Substitutions in a nanobody designed against a Rhodobacterales protein

The target was a virulence factor domain-containing protein from Rhodobacterales.

Target sequence: MSDLTLLCWRDIPAQIIVGKGRKAIKIQLSDKFEKAIDRCAMKANLKDSDSYLGEWKKLVFKHSESTDKEAAEKESDRLEQKFDAKTLKLYVDNDGWTPIQFK

Starting nanobody (numbered sequentially, not by an antibody scheme): QVQLVESGGGLVQAGGSLRLSCAASGSTISHRIVGWYRQAPGKERELVAAIGGRSGLTYYADSVKGRFTISRDNAKNTVYLQMNSLKPEDTAVYYCAAFDPEELSAYWGQGTQVTVSS

All structures and effects on binding described here were computed predictions, not laboratory measurements.

1. The first mutant changed G to N at position 53 and L to H at position 57, both in CDR2. Its predicted affinity was far lower than that of the starting design, which remained the incumbent. Binder G53 had formed a backbone hydrogen bond to target D38, and L57 had rested against target K35 and R39. The mutant could not be placed reliably, so its contacts offered no explanation.

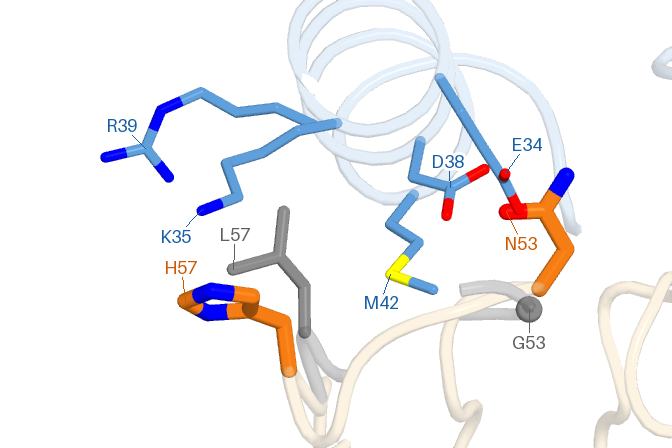
G53N and L57H overlaid on the starting pose near target E34, K35, D38 and R39, with old side chains gray, new ones orange and target residues blue. Here and below, any dashes link polar atoms that lie close in one sampled model; the text follows the consensus of the predictions, so the two can differ.

2. Changing F to L at position 99 and S to K at position 105, in CDR3, was predicted to improve binding. The smaller leucine kept the contact with target Y52 but gave up target S49, while lysine, like serine, only grazed target L53. Binder L57 gained packing against target D38. These contacts did not clearly explain the gain. Both substitutions were carried forward.

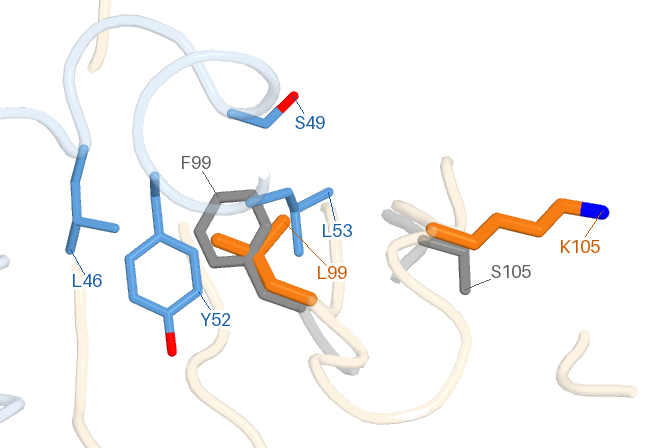
F99L and S105K beside target L46, S49, Y52 and L53.

3. Substituting G to H at position 53 and L to I at position 99 counted as a loss for predicted binding. Glycine had lightly touched target E34 and D38, whereas histidine brushed only E34. Isoleucine extended the packing from target Y52 to S49 and L53, and binder E102 gained a backbone hydrogen bond to target K58. The added contacts did not translate into a better design, and the incumbent stayed.

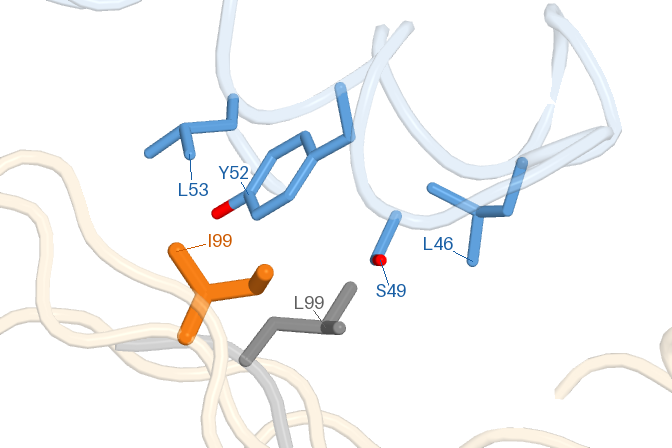
L99I among target L46, S49, Y52 and L53.

4. With G to H at position 52 and G to W at position 53, computed affinity fell far below the incumbent's. Both glycines had made only marginal contact. Histidine hydrogen-bonded to target E34 and packed against target D38, but tryptophan found no stable partner. Binder I33 and S55 lost their packing on D38, and binder R54 its backbone bond to E34, suggesting that the bulky rings crowded the loop. Neither was kept.

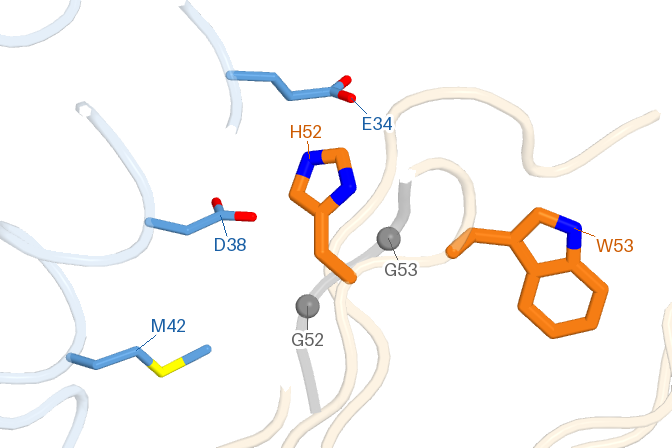
G52H and G53W near target E34, D38 and M42.

5. Changing Y to L at position 59 and E to Q at position 102 was predicted to leave a much poorer binder. In CDR2, leucine kept tyrosine's contact with target M42 and added target L46. In CDR3, glutamine still hydrogen-bonded to target Q15 and gained a backbone bond to target K58 but, being neutral, forfeited the salt bridge to target K26. Binder I33, L47 and L57 also lost packing. Either the missing charge or the missing ring could have mattered, and the mutant was dropped.

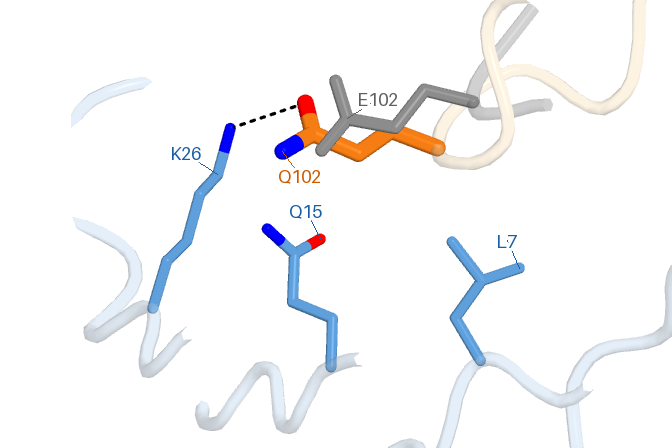
E102Q with target L7, Q15 and K26.

6. The CDR3 pair L to V at position 99 and A to W at position 106 was a heavy loss for modelled binding and was discarded. Valine retained the contact with target Y52, and tryptophan packed against target Y52 and L53, where alanine had skimmed S49 and L53. Farther away, binder L47 and R54 lost packing on target K47 and Q28, respectively, so the local gain may have disturbed the wider fit.

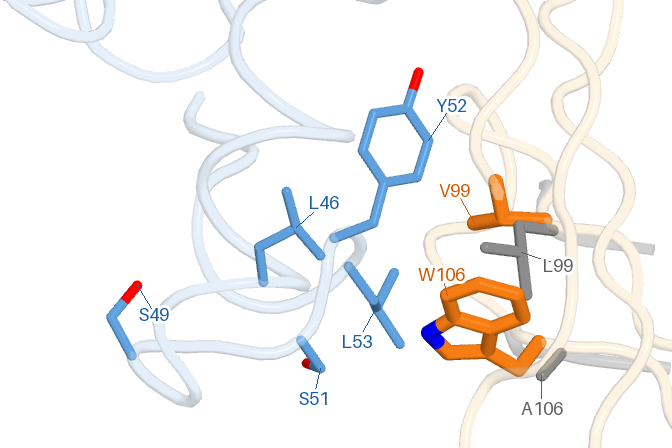
L99V and A106W beside target S49, Y52 and L53.

7. The mutant with G to T at position 52 and S to D at position 55 had lower predicted affinity and was not retained. Threonine pressed against target D38 and M42, which glycine had scarcely reached. Aspartate formed a salt bridge with target R39 but lost serine's hydrogen bond to D38, plausibly because two carboxylates repel. Binder framework residue Y37 also lost its hydrogen bond to the backbone of target L46.

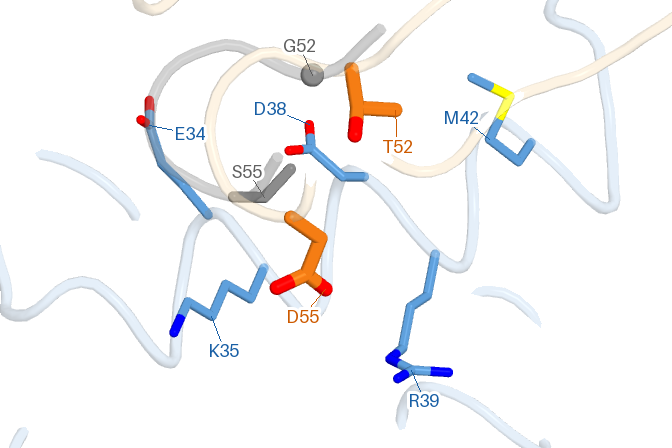
G52T and S55D near target K35, D38, R39 and M42.

8. Changing I to W at position 33, in CDR1, and L to M at position 57 was predicted to leave binding about unchanged. Tryptophan kept target D38 and Y52 and exchanged L46 for A41 and M42. Methionine preserved leucine's contacts and added target K35. Binder Y37 lost its bond to target L46, while binder G53 gained one to target E34. These hydrophobic replacements appeared tolerable together, but the incumbent stood.

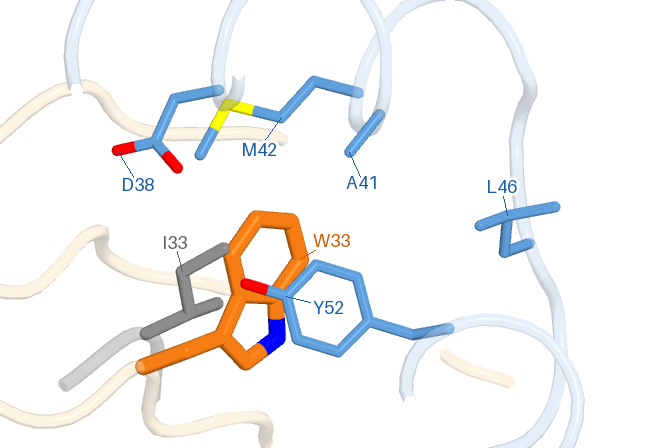
I33W among target D38, A41, M42, L46 and Y52.

9. Combining I to D at position 33, G to R at position 52 and Y to F at position 59 was a severe setback for predicted binding. No dependable binding geometry emerged, and the mutant was dropped. Isoleucine had lain against target D38, L46 and Y52, a partly acidic, partly hydrophobic patch probably ill suited to aspartate. Arginine's bulk, or the loss of the hydroxyl from the ring contacting target M42, could also have contributed.

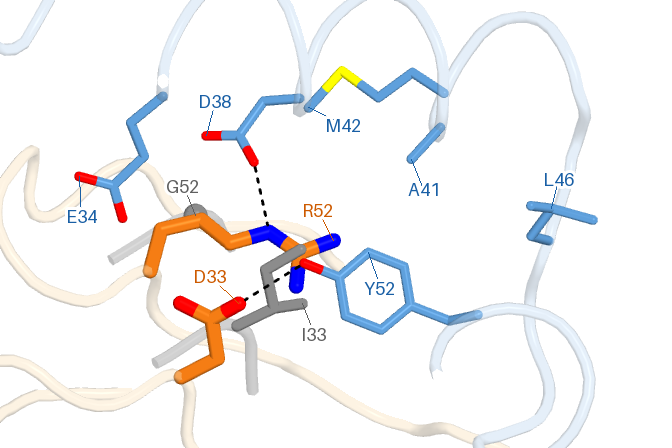
I33D and G52R with target D38, M42, L46 and Y52.

10. With G to R at position 53, L to D at position 99 and P to A at position 101, expected affinity was far lower, and the incumbent remained. This complex was also too uncertain to interpret. Binder L99 and P101 had packed against target Y52 and W56, respectively. A carboxylate and a small methyl group would probably cover those aromatic rings poorly, and arginine may not have fitted near target E34 and D38.

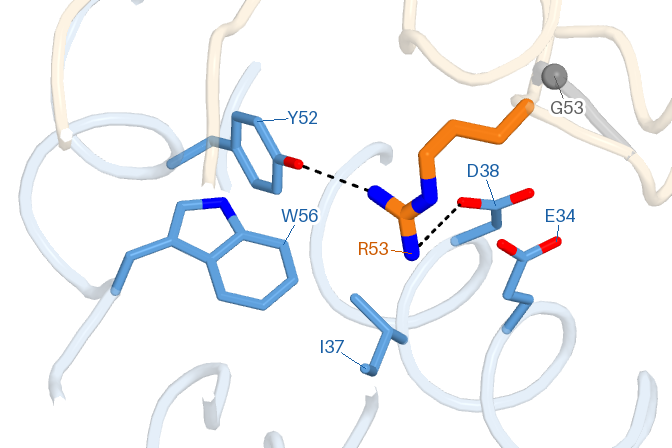
G53R near target E34, I37, D38, Y52 and W56.

11. Changing L to T at position 57 and Y to M at position 59 was predicted to weaken binding greatly. Leucine had spanned target D38, R39 and M42, but the shorter threonine reached only D38. Methionine spread from target M42 to A41, L46 and Y52. The nanobody shifted, and its I33, Y37 and L47 lost contacts with target L46 and K47, suggesting that the new packing competed with the old. Neither substitution was kept.

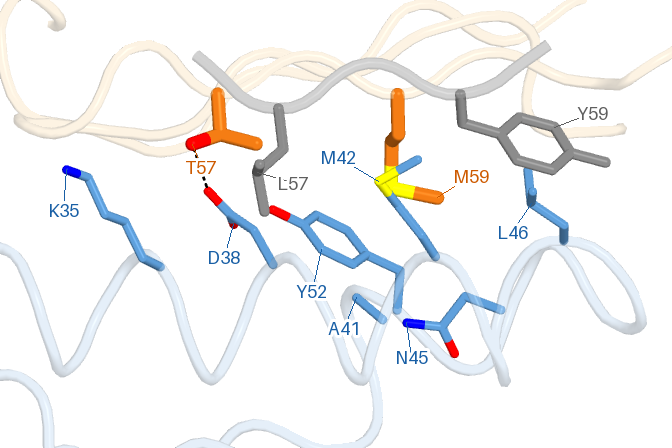
L57T and Y59M beside target D38, A41, M42, L46 and Y52.

12. Substituting G to A at position 52 and A to V at position 106 amounted to a large loss in computed binding, leaving the incumbent in place. Glancing contacts became firm ones, alanine with target D38 and valine with target S49 and L53, while binder I33 lost its packing on D38. So large a penalty for so little added bulk suggested tight space at one or both positions.

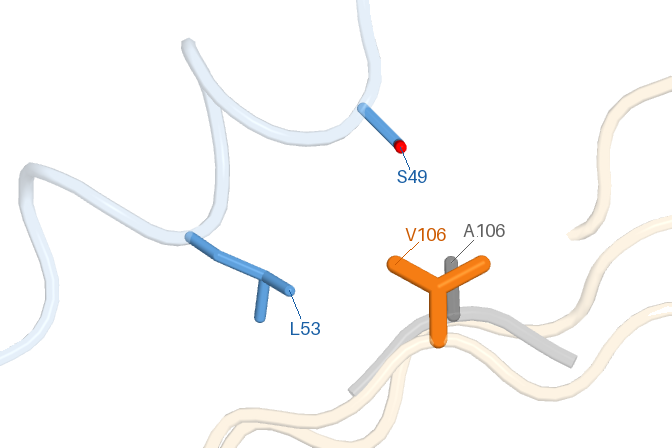
A106V with target S49 and L53.

13. The mutant with I to L at position 33 and L to N at position 104 had higher predicted affinity and became the incumbent. Binder L33 kept target L46 but no longer packed against D38 or Y52. Asparagine gave up leucine's contact with target W56 and only brushed target L53 and G54. Binder S55 gained a backbone hydrogen bond to target E34, perhaps reflecting better seating of CDR2, but the substituted residues' own contacts did not explain the improvement.

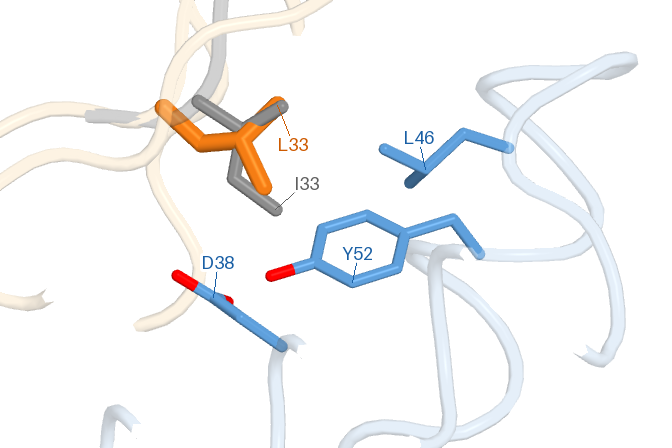
I33L near target D38, L46 and Y52.

14. Changing G to S at position 53 and L to I at position 57 was predicted to give a poorer binder. Serine added a hydrogen bond to target E34, and isoleucine added target D38 to leucine's contacts with K35, R39 and M42. However, binder S55 lost both its backbone bond and its packing with E34, so the new bond may have displaced a more useful arrangement. The incumbent was retained.

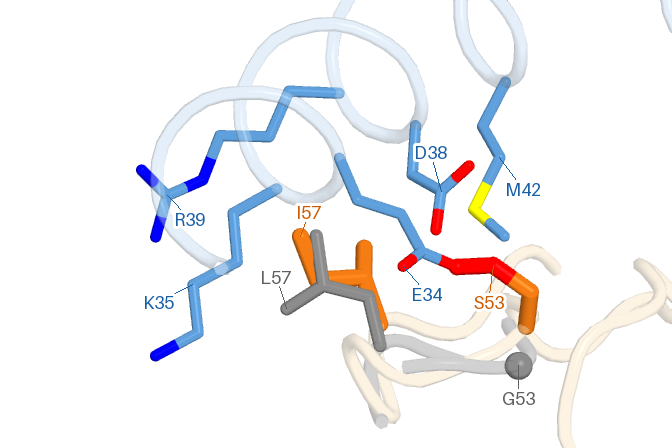
G53S and L57I beside target E34, K35, D38, R39 and M42.

15. The pair G to H at position 52 and L to V at position 99 was a major loss for predicted binding and was discarded. Histidine packed against target D38, which glycine had hardly touched, and valine contacted target L53 as well as Y52. The nanobody moved, and its L33, Y37 and L47 all lost their hold on target L46, again consistent with limited room at binder position 52.

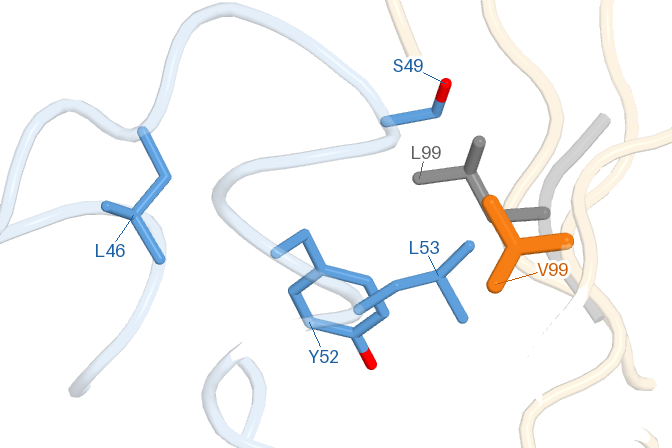
L99V among target L46, S49, Y52 and L53.

16. With L to F at position 99, N to R at position 104 and K to A at position 105, modelled affinity was higher, and all three were carried forward. The restored phenylalanine covered target L46, S49, Y52 and L53, where leucine had packed only on Y52. Unlike asparagine, the long arginine lay against target W56 and hydrogen-bonded to its backbone. Position 105 stayed peripheral, and binder L33 gained target Y52. Positions 99 and 104 were plausible contributors, although their effects could not be separated.

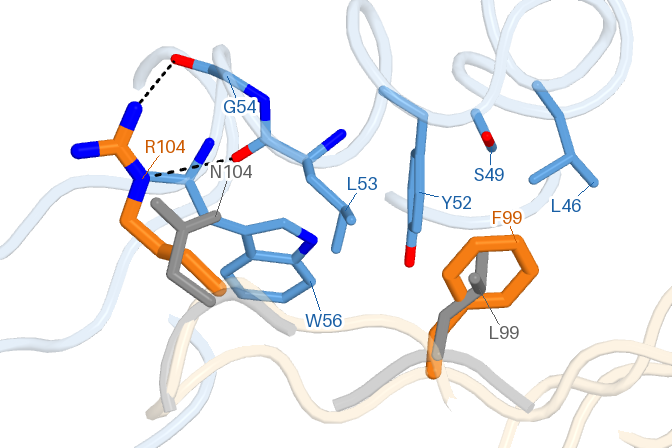
L99F and N104R with target L46, S49, Y52, L53 and W56.

17. Changing R to S at position 54, F to Y at position 99 and P to L at position 101 was predicted to leave a far weaker binder. Serine hydrogen-bonded to target E34 but lacked arginine's packing on target Q28 and E34. The more polar tyrosine lost target L46, while leucine still met target W56. Binder L47, S55 and L57 also lost contacts, so the cost may have been spread across the interface. The incumbent stood.

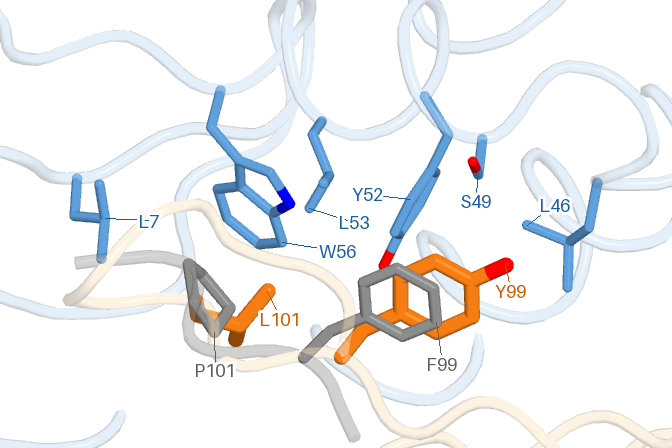
F99Y and P101L near target L46, S49, Y52, L53 and W56.

The best design overall was mutant 16: QVQLVESGGGLVQAGGSLRLSCAASGSTISHRLVGWYRQAPGKERELVAAIGGRSGLTYYADSVKGRFTISRDNAKNTVYLQMNSLKPEDTAVYYCAAFDPEERAAYWGQGTQVTVSS

It had a confidently modelled interface and was predicted to bind far better than the starting nanobody. Its net substitutions were I to L at position 33, L to R at position 104 and S to A at position 105.

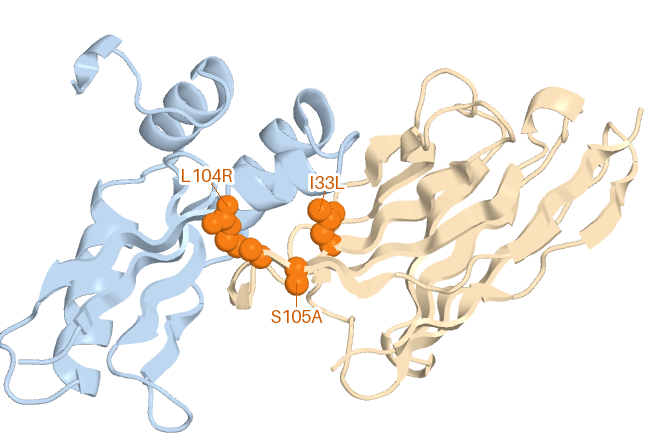
The final complex, with the target pale blue, the binder pale orange and side chains differing from the start as orange spheres.

Because no substitution was tested alone, the preferences at individual positions remained inferences. The predictions favored hydrophobic packing around target L46 and Y52 from binder L33 and F99, supported at L46 by framework Y37 and L47. Along the target helix from E34 to M42, they favored a long arginine at binder position 54, a small hydrogen-bonding serine at 55, leucine or possibly methionine at 57, and tyrosine at 59. In CDR3, the preferred design placed P101 and R104 against target W56 and an acidic E102 opposite target K26.

The predictions disfavored replacing the binder glycines at 52 and 53, as every mutant that did so fared worse, even with alanine or serine. Mutants with aspartate at 33, 55 or 99, or a larger residue at 106, also lost ground. Extra contacts alone were a poor guide: the predictions favored a compact CDR2 against the target helix together with an intact hold on target L46 and K47.